The target is ENY2, a small transcription and mRNA export factor, here from green algae of the order Sphaeropleales. Its binding site is mostly helical and mixes hydrophobic side chains with charged ones, many of them basic. The binder is a 65-residue miniprotein with two helices.

Target sequence: MSSRVKNDAKEEEASAAAREVSLEAKIRHELIRSGERERLKRLLRDKLTECGWRDDVKQRCREYIQQRGRDNVTADDVVRHVRPQGRAAVPDSVKADLLMQIKSFMVQL

Starting binder: MEFFSFEDVEEAGEKFWKEVEKKLAKILKAKKSGDKKKLKKKQKELIKHIFEGKTDLSLYEILSN

The two are predicted to dock like this:
Amino acid sequence: MSSRVKNDAKEEEASAAAREVSLEAKIRHELIRSGERERLKRLLRDKLTECGWRDDVKQRCREYIQQRGRDNVTADDVVRHVRPQGRAAVPDSVKADLLMQIKSFMVQL
Amino acid sequence: MEFFSFEDVEEAGEKFWKEVEKKLAKILKAKKSGDKKKLKKKQKELIKHIFEGKTDLSLYEILSN
């Protein structure tokens, strides 16, 4: 491969990286401008509340605090203990719904 | 239940969305390329970030409440 072809490929790689950063900025601006970022946050919170996930996580937090004693536990301790359980408890249907909403947003970009 | 400072909640939310923006950009590139395997892979990576990442949404929801 000639040095000229190699240099062209290197320039194309750098230009593609610059276009990707610009695309990220466009997505950020559109997420904020359209209100989609706030809408997705609210939608996910509502879905997790409806399926009982939030109540389940809050109860696990309360049980852990009671087990350790309020004076013997920090907020960071509670998060570290409960986080793996919360991740495992998210229903696949909630994940699928969120992906569908994101796909809908991306069509309009 | 307010175990976390405002700074912790705001920083976690910003890191979460910054990574979402990166992954959406990669999904758009894969869609334009027409490579269906790459598109599906990038979509799976976004879902993994949302629910299994360091600043996953479950932590963000706990902190924002």

All structures and binding outcomes described here are computed predictions, not measurements. Each trial mutates the parent, the best binder so far, which changes only when a variant comes out ahead.

Trial 1 makes E21→W in the first helix and gives a predicted loss. The glutamate lies against target R28, whereas the tryptophan variant cannot be placed with confidence. A bulky, neutral ring may suit this basic neighbour less well than an acid does.

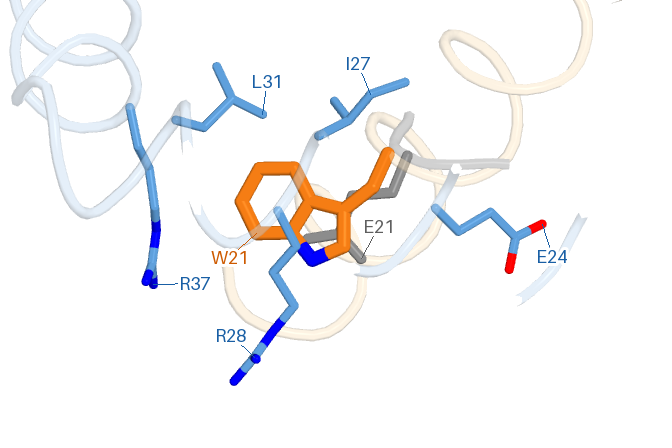
E21→W near target I27, R28, L31 and R37, with the old side chain gray, the new one orange and target residues blue. The close-ups each come from a single predicted structure, whose polar contacts are dashed; the text goes by what most predictions agree on, which may be fewer bonds.

Trial 2 combines L24→Q, L28→Q, L57→S and Y60→S, and is far inferior by the score. No reliable binding mode emerges. In the parent, L24 and L28 cover target I27 and M106, and L28 also meets L23, while L57 and Y60 have no lasting contact. Polar amides on this hydrophobic patch are a likely cause, though none of the mutations is isolated.

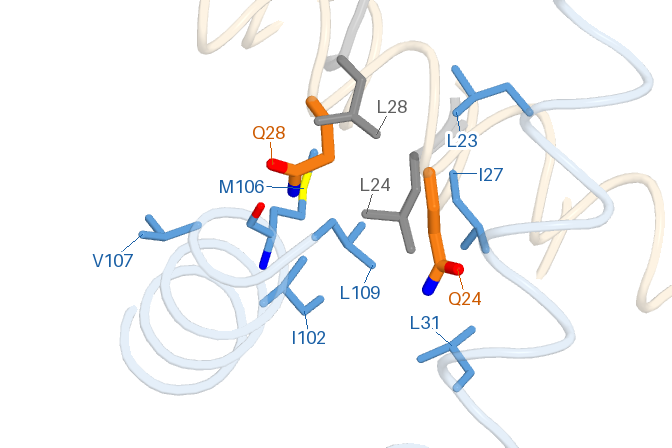
L24→Q and L28→Q, laid onto the parent's pose, near target L23, I27 and M106.

In trial 3, A25→L, I27→K, K29→L and E52→P bring a large predicted loss. The variant's placement is again uncertain. It enlarges an alanine facing target L23, puts a charge where the parent touches target M106, removes the salt bridge to target E20 and inserts proline into the second helix. Any of these could contribute.

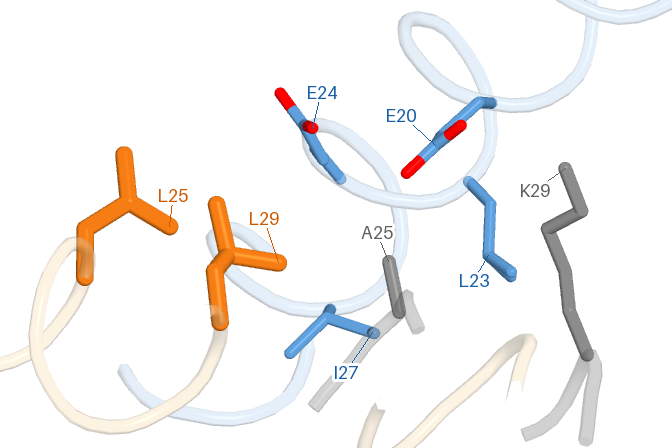
A25→L and K29→L, laid onto the parent's pose, near target E20, L23 and E24.

Trial 4, Y60→L, comes out far ahead in the prediction and becomes the parent. Neither side chain holds a steady contact with the target. Elsewhere, binder G53 and K54 gain backbone hydrogen bonds to target R83 and binder F3 reaches target V73, while F51 leaves target L44. The benefit seems indirect, perhaps because leucine lets the second helix settle better.

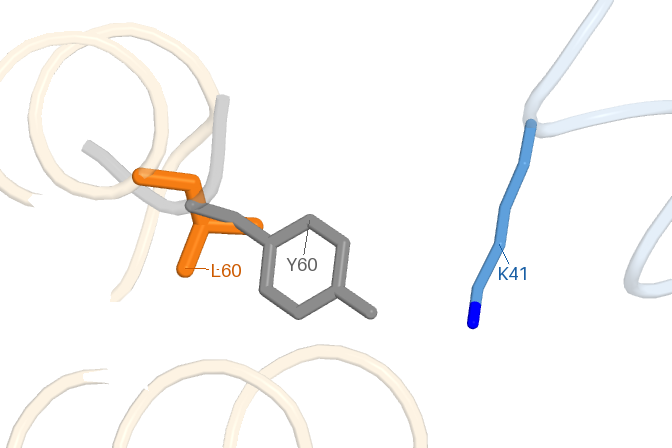
Y60→L with target K41.

Trial 5 makes N65→Q at the C-terminus, a predicted gain that is carried forward. Both amides rest against target K58, and binder F4 moves from target V79 to V78. The longer side chain may fit more comfortably, but the contacts offer no clear explanation.

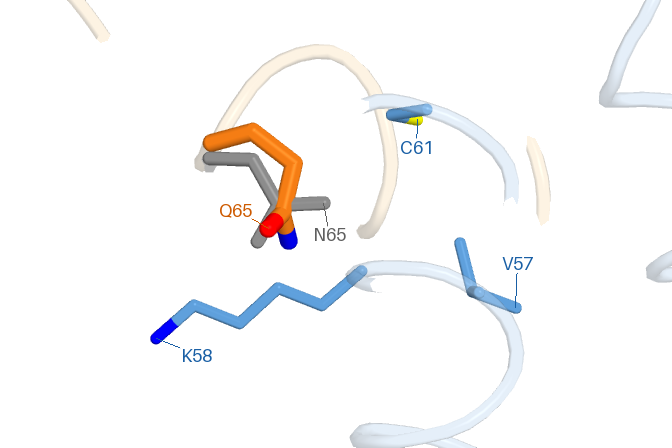
N65→Q near target V57, K58 and C61.

With T55→A in the second helix, trial 6 falls behind in the prediction. Threonine only grazes target R83, whereas alanine lies against target W53 and R87. However, binder F3 loses target V73 and V78, and F4 slips back to V79. The closer local fit may come at the expense of the N-terminal loop.

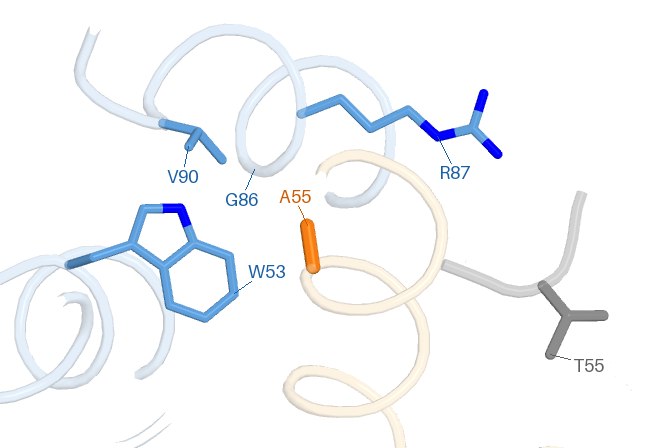
T55→A, with the parent laid onto the new pose, near target W53, G86 and R87.

Trial 7 introduces F3→S, K26→N, I62→M and Q65→D, for a large predicted loss. Serine abandons the phenylalanine's broad contact around target I65, V73 and A75. Methionine meets target V57 instead of C61, V79, V82 and R83, and asparagine loses a faint contact with target E20. The aspartate forms salt bridges to target R45 and R54, but these apparently cannot replace the lost hydrophobic packing.

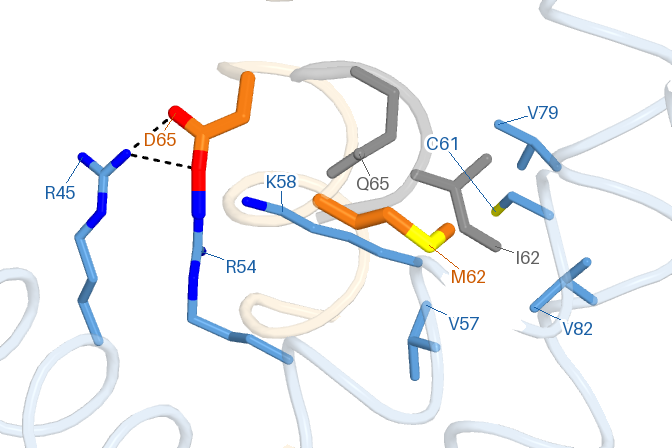
I62→M and Q65→D near target R45, R54, V57, C61 and V82.

Trial 8, M1→Y, is inferior by the score. The N-terminal methionine brushes target R70, but tyrosine finds no stable partner, and binder F3 loses target V78. The ring seems to add nothing while unsettling its neighbour.

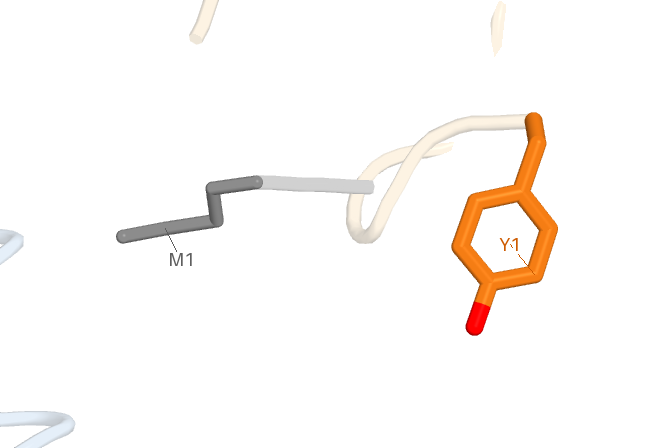
M1→Y, with the parent laid onto the new pose and no target residue close enough to be drawn.

In trial 9, L46→M in the second helix yields a predicted loss. Both residues contact target I102, so the contacts do not account for the difference. Branched leucine may simply fit better than flexible methionine.

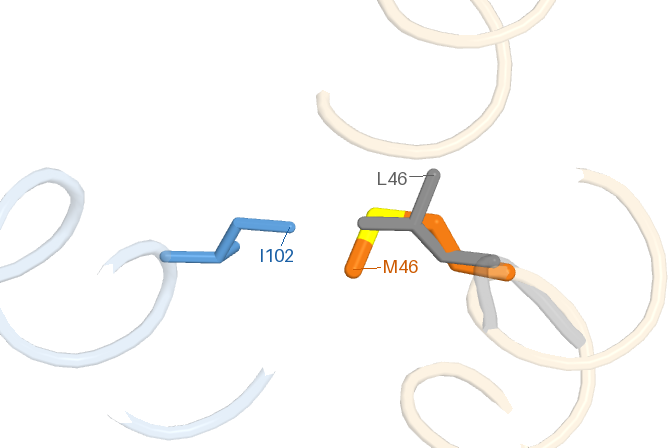
L46→M with target I102.

Trial 10 tests L24→H and comes out far behind in the prediction. Leucine sits against target I27 and M106, and with histidine the complex has no dependable arrangement. This single mutation supports the inference from trial 2 that the patch tolerates polar groups poorly.

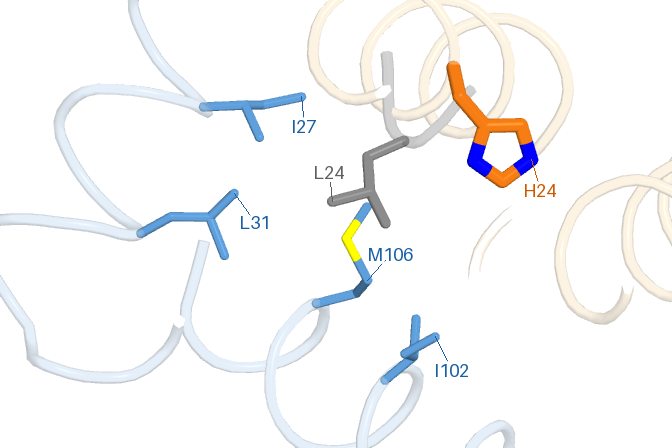
L24→H, laid onto the parent's pose, near target I27, L31, I102 and M106.

Trial 11, I50→A in the second helix, is superior by the score and supplies the next parent. Isoleucine presses on target L98, which alanine only skims. Meanwhile, binder L24 reaches target I102 and binder K26 forms a salt bridge with target E20. Removing bulk here plausibly lets the first helix seat more closely.

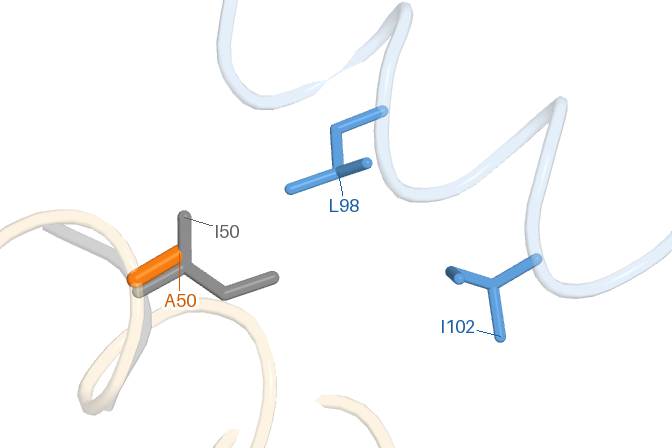
I50→A near target L98 and I102.

Trial 12 repeats T55→A on this parent, with a predicted loss. Alanine again trades a marginal contact with target R83 for one with W53. Binder E14 gains a salt bridge to target R37, but F3, F4 and L24 lose target V73, V78 and I102, respectively. The recurrence suggests that threonine helps position the binder as a whole.

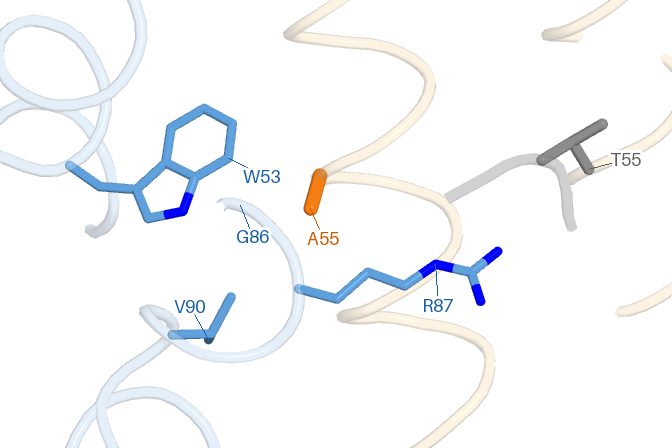
T55→A, with the parent laid onto the new pose, near target W53, R87 and V90.

Trial 13 combines F3→W, A25→N, E52→H and E61→G, and is far inferior by the score. Tryptophan exchanges target R70 and V73 for T74 and V78, and asparagine hydrogen-bonds to target E20. Histidine touches target R87 but lacks the earlier backbone hydrogen bond. Glycine gives up a salt bridge to target R54 and packing on W53 and V57, and may weaken the helix. It is a plausible culprit, but its share cannot be separated.

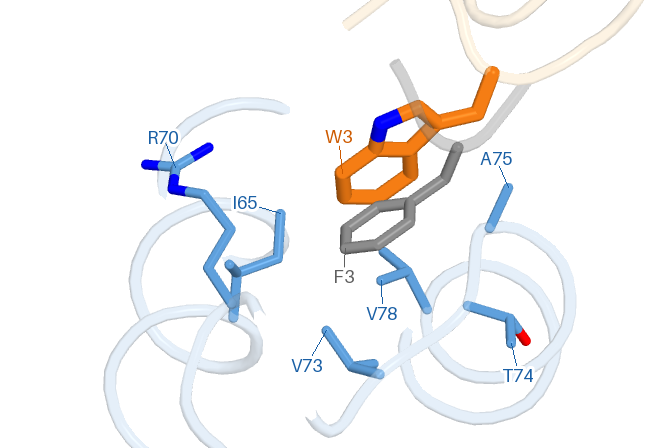
F3→W near target I65, R70, V73, T74, A75 and V78.

In trial 14, Q43→M in the second helix comes out behind in the prediction. Methionine keeps the glutamine's contact with target L99 and adds I102 and K103, while binder L28 loses target L23. The wider contact at one helix may displace the other.

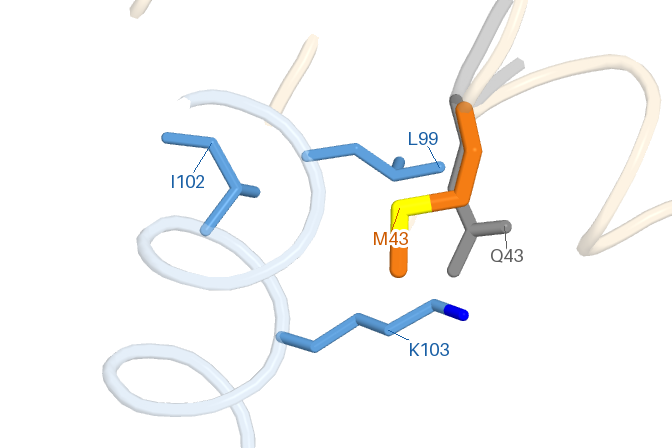
Q43→M near target L99, I102 and K103.

Trial 15, K54→G, produces a predicted loss. The backbone hydrogen bond to target R83 disappears, glycine scarcely reaches target L44, and the binder shifts, with F3, F4 and L24 losing contacts. Glycine's flexibility probably loosens this stretch of the second helix.

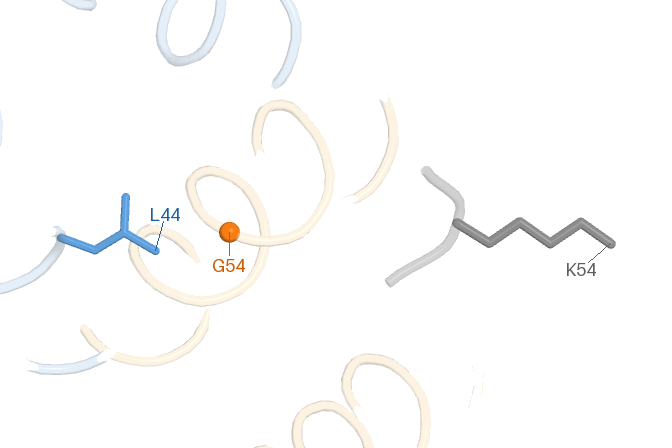
K54→G, with the parent laid onto the new pose, near target L44.

Trial 16 makes E2→K, K40→E, K42→Y and F51→V, and is inferior by the score. The first three positions have no persistent target contact before or after. Valine keeps target V90 and K95 but not V94 or L98, and binder L24 loses target I102. Reduced packing could matter, though the charge changes confound that reading.

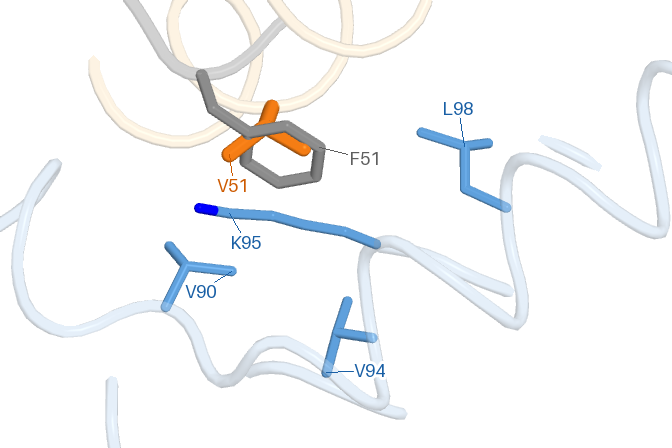
F51→V near target V90, V94, K95 and L98.

Trial 17 combines L24→M, K32→R, I47→L and F51→A, giving a predicted gain and a new parent. Methionine keeps target I27, L31, I102 and M106 and extends to F105, while arginine newly grazes target L23. L47 retains target K95 and L99 but releases L98, and A51 keeps only V90. The binder shifts, and its M1 takes over from F3 on target V73 and A75. Deeper hydrophobic reach at position 24 may help, though no mutation can be credited alone. A large residue at 51 is evidently dispensable in this combination.

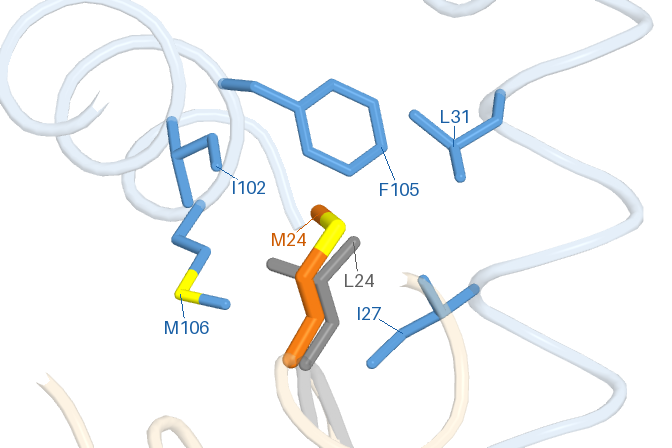
L24→M near target I27, L31, I102, F105 and M106.

Trial 18 makes A25→N alone and comes out behind in the prediction. Alanine lies against target L23 and E24. Asparagine hydrogen-bonds to target E20 and trades L23 for I27, while binder K26 loses its salt bridge to E20 and M24 loses target I102. The new bond seems to cost more than it returns.

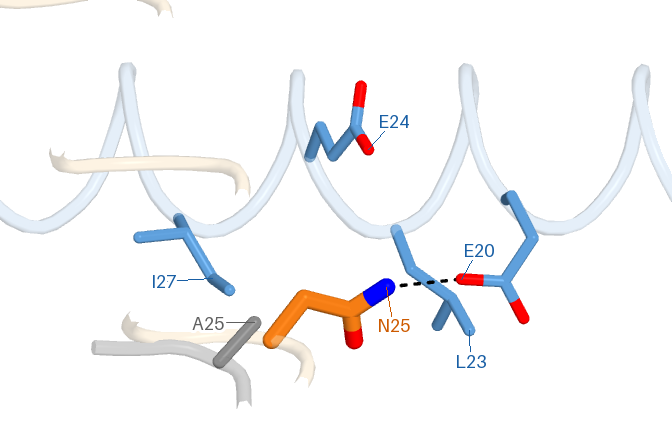
A25→N near target E20, L23, E24 and I27.

The best design overall is that of trial 17, far superior to the start by the score and with a confidently predicted interface. It carries L24→M, K32→R, I47→L, I50→A, F51→A, Y60→L and N65→Q.

Final binder: MEFFSFEDVEEAGEKFWKEVEKKMAKILKAKRSGDKKKLKKKQKELLKHAAEGKTDLSLLEILSQ

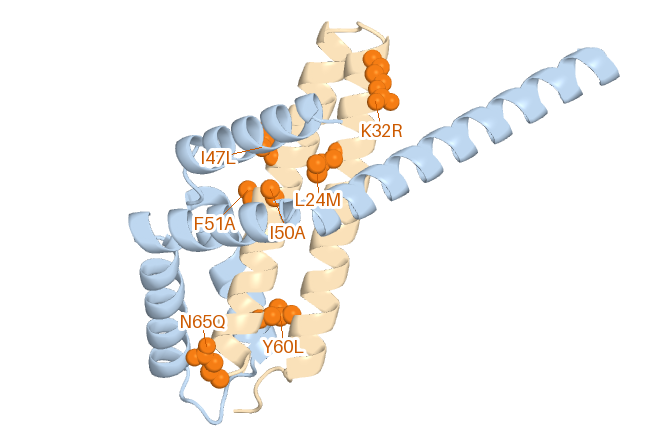
The final complex, with the target pale blue, the binder pale orange and side chains that differ from the start as orange spheres.

Against this target, the predictions favor a hydrophobic face on the binder's first helix. Position 24 takes leucine or methionine against target I27, L31, I102 and M106, flanked by binder I27 and L28, a small A25, and W17 on target L40 and L44. On the second helix, L46 and an aliphatic residue at 47 cover target I102 and L99, while alanine is preferred at 50 and accepted at 51 in the final combination. Binder M1, F4, L59, I62 and L63 cover the surface around target V57, A75, V78 and V79. Leucine is favored over tyrosine at 60, apparently indirectly, and glutamine over asparagine at 65.

Complementary charges complete the modelled interface: binder K26 and K29 pair with target E20, while binder E52, D56 and E61 meet target R87, R83 and R54. The predictions favor keeping E21, Q43 and T55, and avoiding polar residues at 24, asparagine at 25 and glycine at 54. They also caution against adding a local contact when it pulls the binder away from its hydrophobic anchors elsewhere.